The target is a rubrerythrin diiron-binding domain-containing protein from Desulfuromonadia.

Target sequence: MTILETSWVQGNDREIEELVRLVNEAIALELNASRLYALFQDLFPDDGEFWQTLSIEEENHANLLRNGRRLFLPEGRFPRELLPESLEPLVEKNRELETLFDRYEQTPPSREEAFRTALVLEESAGELHFQRAMESRAPSWTLKVFQTLNNDDRDHANRLRDYMAAKGIAE

Starting minibinder sequence: MTPEQRARVAELTGELKLLVVLKDIFERDQQALLAIGNRSSREEELLAEATRQKQETKDLIDETIAQIIAVIAAA

This is the structural model for those sequences.
Amino acid sequence: MTILETSWVQGNDREIEELVRLVNEAIALELNASRLYALFQDLFPDDGEFWQTLSIEEENHANLLRNGRRLFLPEGRFPRELLPESLEPLVEKNRELETLFDRYEQTPPSREEAFRTALVLEESAGELHFQRAMESRAPSWTLKVFQTLNNDDRDHANRLRDYMAAKGIAE
Amino acid sequence: MTPEQRARVAELTGELKLLVVLKDIFERDQQALLAIGNRSSREEELLAEATRQKQETKDLIDETIAQIIAVIAAA
Repeated sequence: MTILETSWVQGNDREIEELVRLVNEAIALELNASRLYALFQDLFPDDGEFWQTLSIEEENHANLLRNGRRLFLPEGRFPRELLPESLEPLVEKNRELETLFDRYEQTPPSREEAFRTALVLEESAGELHFQRAMESRAPSWTLKVFQTLNNDDRDHANRLRDYMAAKGIAE
Repeated sequence: MTPEQRARVAELTGELKLLVVLKDIFERDQQALLAIGNRSSREEELLAEATRQKQETKDLIDETIAQIIAVIAAA
């Protein structure tokens, strides 16, 4: 007996469009994080290697999401664990980051403010979801692909905390 | 190569990386199921699915490699 799936096509189309918007906004978040950390690399050369590493890793996250979108999203297999449940938190965060980036270009933060801002970002929607997905112990096979390719890009929030502690920077 | 051709190769290379990981996942699933001496009906279904998915992924890998070669040859 063959199950006909014609009724699923309409619901799947709306879900796919919503998922496309979510993924695109998540990619933008990773790129906004990357360029913010690149700015901190330029502003704070003594921490430059630390900021450069995070900037490259955020760009790599954007590339993973972009490639996963191309490969998995048309088949309805993009791992939703990487994403928040709704678009609004990502849109709000991206607008905030774009405004913050423009402000920091004109009026640079203190070294301490840069680190605290980065820590807040890494614990906010989008970045938090990505990190939690990397820690999943029962991943789907598509999520497992992301985990495999991200194995060198560990927990940014804890790396920020460890670096701040080593440098005497209070949270 | 032009900047556009370099960008296309980079995109295809990123896709290839994901496909290789995916193929390895299906291969490991297939091998684990093949190692079962008396597979249940459900395990036979999972084996058939893993085998199909592995082959489809291998075909996509081959197609992606062919696309990379085509971009390089046109440069």

All structures and binding effects here are computed predictions, not measurements.

## Variant 1: position 15

The substitution is glutamate 15 to aspartate, in the binder's first helix. Glu15 forms a salt bridge with target Arg70 and rests against target Leu71. For this variant, the predicted strength of binding grows sharply, and it becomes the parent, the design on which further substitutions are made.

Asp15 keeps both contacts and adds a hydrogen bond to target Asn67, which also gains a backbone hydrogen bond with binder Glu11. The shorter side chain probably lets the helix settle closer while keeping the charge pair.

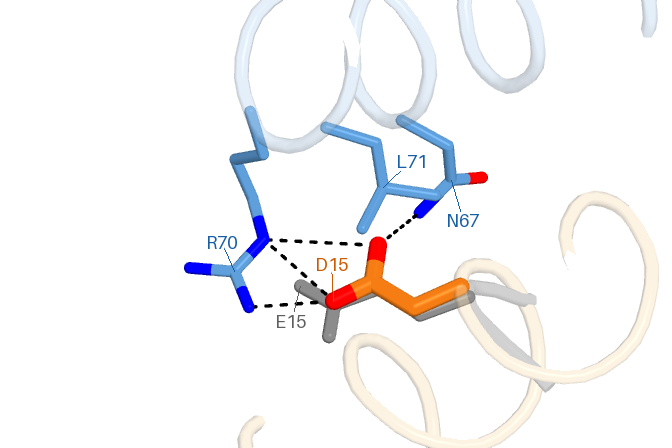
Glutamate 15 (gray, old) to aspartate (orange, new), with target Asn67, Arg70 and Leu71 in blue. Dashes in these pictures mark polar contacts in a single prediction; some don't hold up in repeat predictions, and the text doesn't count them.

## Variant 2: position 15

Aspartate 15 to glycine removes the side chain that meets target Asn67, Arg70 and Leu71. In the model, this variant looks like a much worse binder than the parent, so Asp15 stays.

The complex cannot be modelled reliably, leaving the new contacts unknown. Glycine presumably forfeits aspartate's interactions and may also loosen the helix.

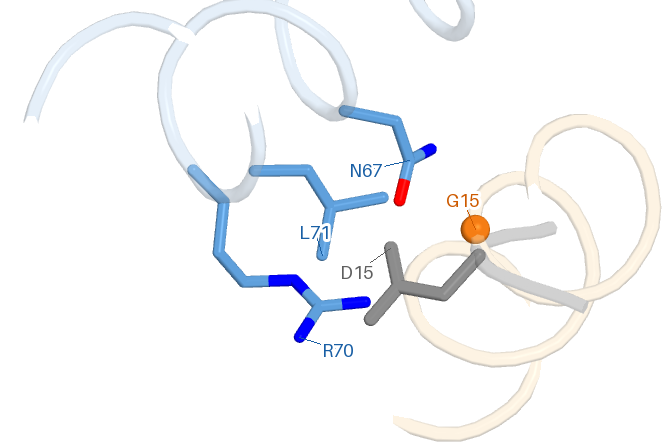
Aspartate 15 to glycine, with target Asn67, Arg70 and Leu71.

## Variant 3: position 60

In the binder's second helix, leucine 60 to lysine replaces a residue with no consistent target contact. On a quick look at the prediction, this seems to help binding, and the variant becomes the parent.

Lys60 forms a salt bridge with target Glu75, and binder Leu22 now meets target Phe72. The gain may come from the charge pair, the added packing, or both.

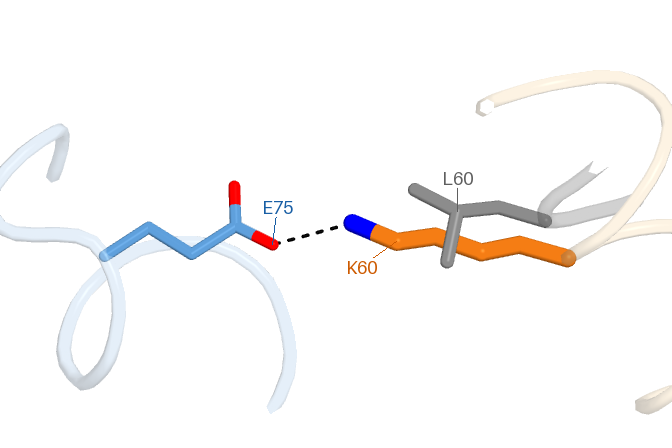
Leucine 60 to lysine, with target Glu75.

## Variant 4: position 26

Phenylalanine 26 to tryptophan enlarges a first-helix ring that lies against target Trp141. In this binder, the substitution reduces predicted binding and is dropped.

Trp26 still touches Trp141 but finds no new partner. Its double ring may be too bulky to sit comfortably there.

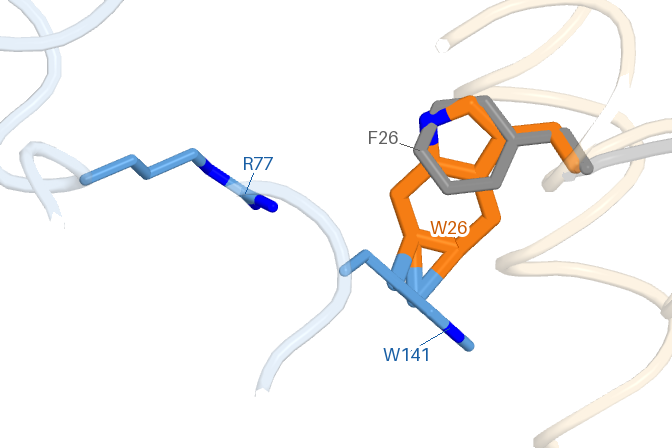
Phenylalanine 26 to tryptophan, with target Arg77 and Trp141.

## Variant 5: position 15

Aspartate 15 to glutamate restores the starting residue where the parent contacts target Asn67, Arg70 and Leu71. This is expected to lower affinity for the target greatly, and the parent keeps Asp15.

Glu15 holds on to Arg70 and Leu71, but the hydrogen bonds linking Asn67 to binder positions 11 and 15 disappear. With charge unchanged, side-chain length is the likely cause.

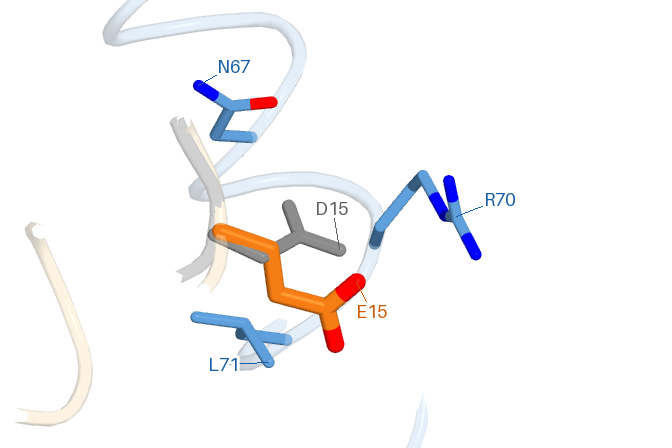
Aspartate 15 to glutamate, with target Asn67, Arg70 and Leu71.

## Variant 6: position 11

Glutamate 11 to aspartate shortens another first-helix acid. Glu11 lies along target Arg70, pairs with its charge, and shares a backbone hydrogen bond with target Asn67. The variant is predicted to engage the target about as strongly as the parent does, and is not kept.

Asp11 retains these contacts and adds a backbone hydrogen bond with Arg70, while binder Gln53 reaches target Trp141. Length apparently matters less here than at position 15.

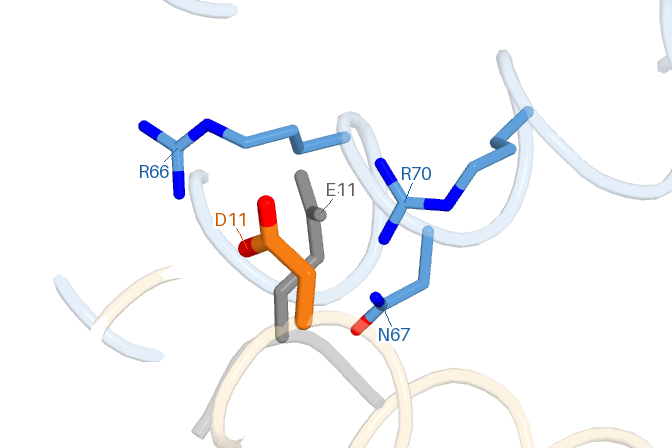
Glutamate 11 to aspartate, with target Arg66, Asn67 and Arg70.

## Variant 7: position 26

Phenylalanine 26 to leucine trades the ring touching target Trp141 for a smaller, branched side chain. The computed strength of binding grows, and Leu26 joins Asp15 and Lys60 in the parent.

Leu26 still meets Trp141. Elsewhere, binder Lys17 now touches target Leu149, binder Asp29 forms a salt bridge with target Lys144, and binder Ala50 reaches Trp141. Less bulk plausibly lets the surrounding surfaces close up, which also fits the tryptophan result.

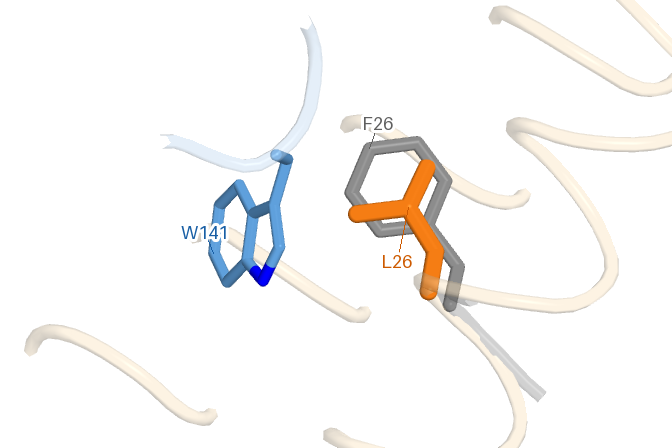
Phenylalanine 26 to leucine, with target Trp141.

## Variant 8: position 11

Glutamate 11 to methionine removes the charge from a residue that pairs with target Arg70 and has a backbone hydrogen bond with target Asn67. As modelled, the variant looks like neither a better nor a worse binder than the parent, so Glu11 remains.

Met11 loses the salt bridge but keeps the backbone bond and still leans on Arg70. The charge seems dispensable, perhaps because binder Asp15 already pairs with that arginine.

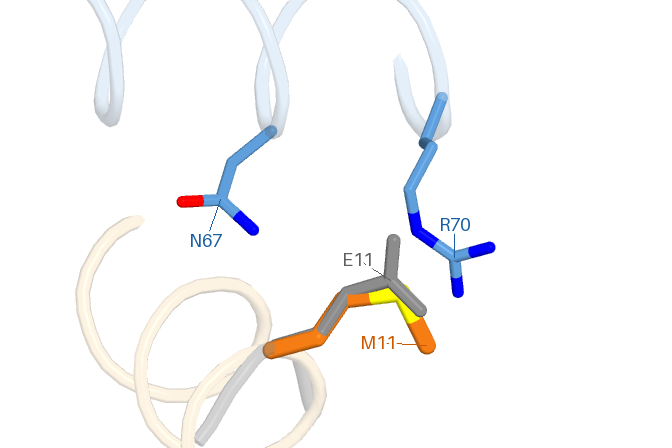
Glutamate 11 to methionine, with target Asn67 and Arg70.

## Variant 9: position 21

Valine 21 to leucine lengthens a first-helix side chain nestled against target Val145, Thr148 and Leu149. At a glance, the substitution seems to hurt predicted binding, and it is set aside.

Leu21 touches the same residues, so the contacts do not explain the loss. The spot may simply fit valine's compact shape better.

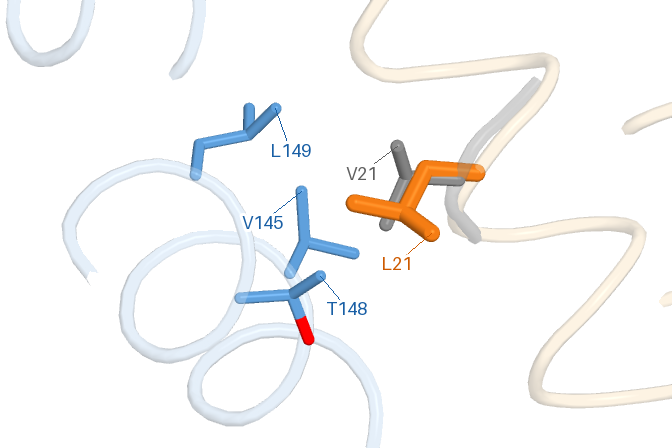
Valine 21 to leucine, with target Val145, Thr148 and Leu149.

## Variant 10: position 74

Alanine 74 to serine adds a hydroxyl near the end of the second helix, where Ala74 has no lasting target contact. In this binder, the substitution does not appreciably alter computed binding, and the parent stands.

Ser74 also stays off the interface, which probably explains the indifference.

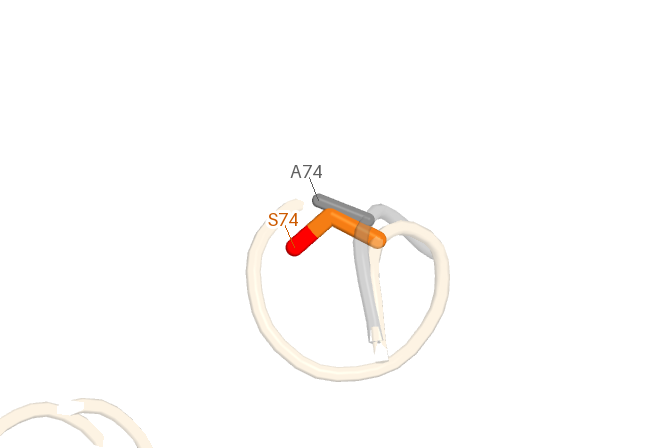
Alanine 74 to serine, with no target residue near enough to draw.

## Variant 11: position 29

Aspartate 29 to glycine replaces a first-helix residue that hydrogen-bonds to target Trp141 and forms a salt bridge with target Lys144. The substitution is expected to lower affinity steeply, and Asp29 is retained.

Gly29 has no stable contact with the target, and the bridge between binder Lys60 and target Glu75 also goes. Lost polar contacts and a more flexible helix could both contribute.

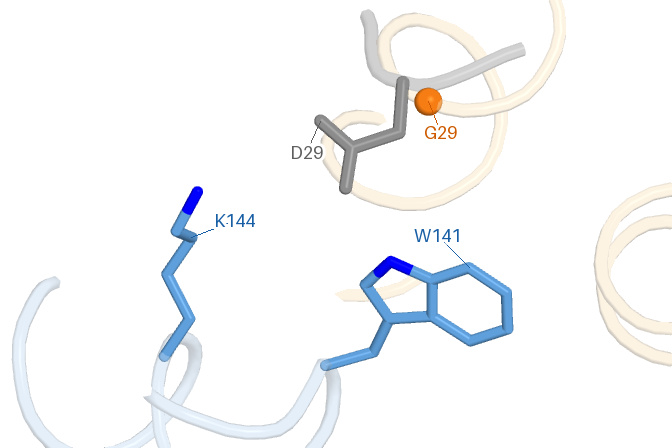
Aspartate 29 to glycine, with target Trp141 and Lys144.

## Variant 12: position 49

Glutamate 49 to glutamine neutralizes a second-helix residue resting against target Trp141. In the prediction, the variant engages the target about as strongly as the parent does, and it is not carried forward.

Gln49 keeps the contact, suggesting that it needs no charge. Binder Arg28 comes near the similarly charged target Lys144, and binder Lys60 loses its bridge to target Glu75, without evident net cost. That bridge may therefore not be the whole benefit of Lys60.

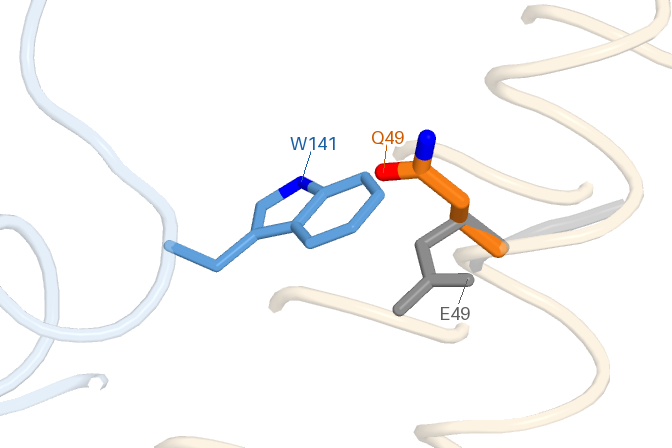
Glutamate 49 to glutamine, with target Trp141.

## Variant 13: position 29

Aspartate 29 to histidine puts a mostly neutral ring in place of the acid bonded to target Trp141 and Lys144. For this variant, the modelled strength of binding shrinks, and the parent is unchanged.

His29 hydrogen-bonds to Trp141 and presses against it, and binder Ile25 now touches that ring too, but the Lys144 salt bridge is gone. The added packing apparently cannot replace aspartate, though the remaining contacts may explain why histidine costs less than glycine.

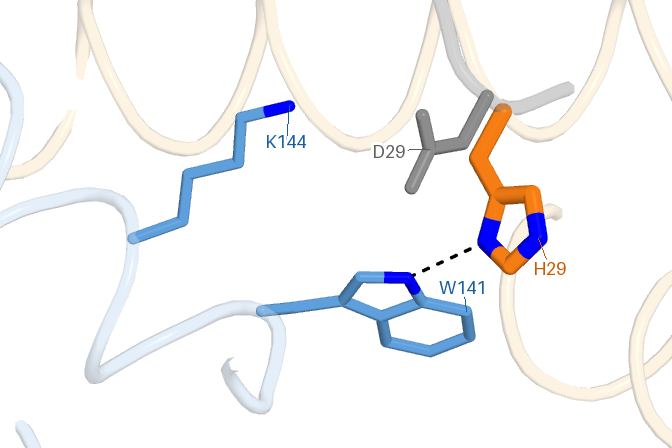
Aspartate 29 to histidine, with target Trp141 and Lys144.

## Variant 14: position 21

Valine 21 to aspartate introduces an acid where the binder meets target Val145, Thr148 and Leu149. By prediction, this variant looks like a far worse binder than the parent, so Val21 stays.

Asp21 has the same neighbours. The likely penalty is stripping water from a charged group on a largely nonpolar patch, with no salt bridge in return.

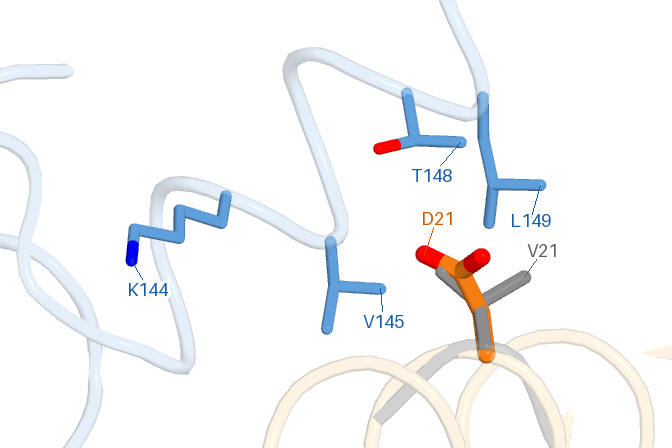
Valine 21 to aspartate, with target Lys144, Val145, Thr148 and Leu149.

## Variant 15: position 26

Leucine 26 to isoleucine moves the branch point of a side chain touching target Trp141. On a quick pass, the change seems neutral for predicted binding, and Leu26 is kept.

Ile26 still meets Trp141, now joined by binder Ile25, while binder Asp29 loses its salt bridge to target Lys144. These shifts may offset each other, or that bridge alone may matter little. Size appears more important than branching here.

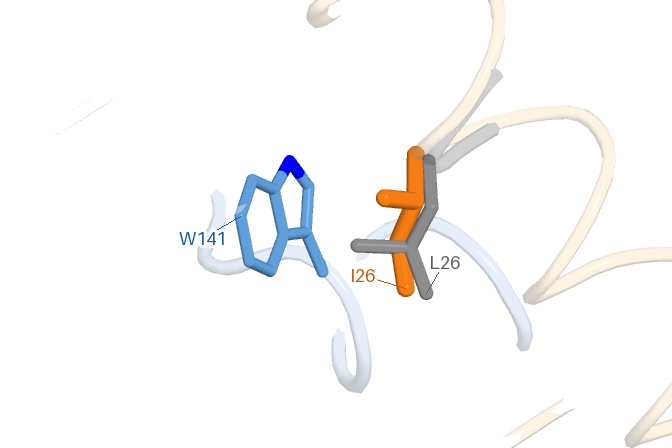
Leucine 26 to isoleucine, with target Trp141.

## Variant 16: position 50

Alanine 50 to valine enlarges a second-helix residue in contact with target Trp141. The substitution is expected to leave affinity essentially intact, and it is not adopted.

Val50 touches the same ring and gains no other partner, so the extra bulk seems tolerated but unrewarded.

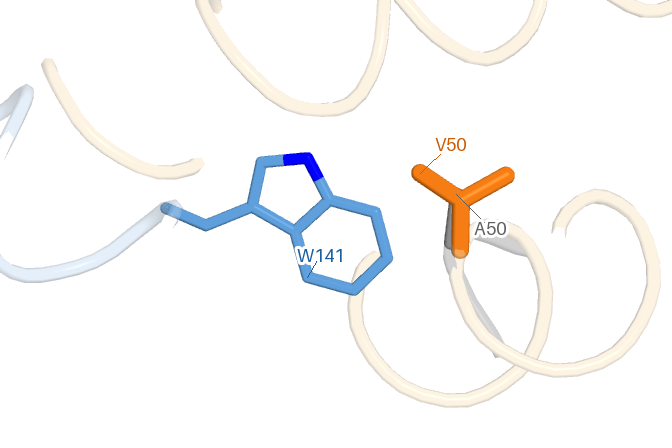
Alanine 50 to valine, with target Trp141.

## Best design and target preferences

The best design is variant 7, which combines glutamate 15 to aspartate, phenylalanine 26 to leucine and leucine 60 to lysine. It is predicted to bind far better than the starting design, and its interface is modelled with confidence.

Final sequence: MTPEQRARVAELTGDLKLLVVLKDILERDQQALLAIGNRSSREEELLAEATRQKQETKDKIDETIAQIIAVIAAA

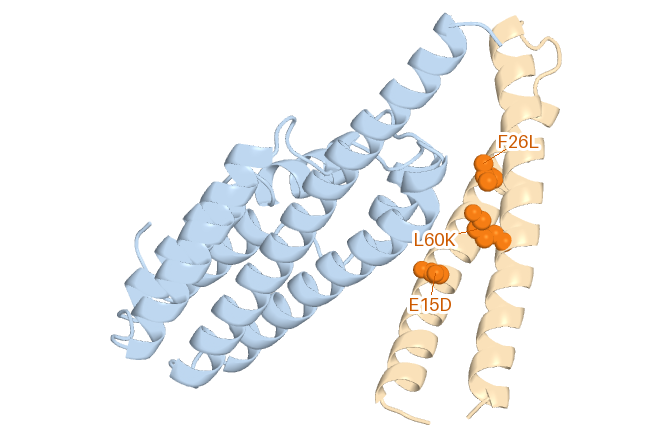
The final complex, with the target pale blue, the binder pale orange, and the substituted Asp15, Leu26 and Lys60 as orange spheres.

The predictions favor a first helix with a hydrophobic middle and an aspartate on either side. Binder Leu18, Leu19, Val21 and Leu22 cover a target surface that includes Leu71, Phe72, Val145 and Leu149. Of these binder positions only 21 is varied, and compact valine does best. Position 26 favors a medium aliphatic side chain, leucine or isoleucine, against target Trp141. On the flanks, Asp15 suits target Asn67 and Arg70, while Asp29 suits target Trp141 and Lys144. On the second helix, lysine is preferred to leucine at position 60, near target Glu75.

Binder positions 11, 49, 50 and 74 tolerate the substitutions tried. The predictions argue against glutamate at 15, glycine at 15 or 29, histidine at 29, aromatic bulk at 26, and leucine or especially aspartate at 21.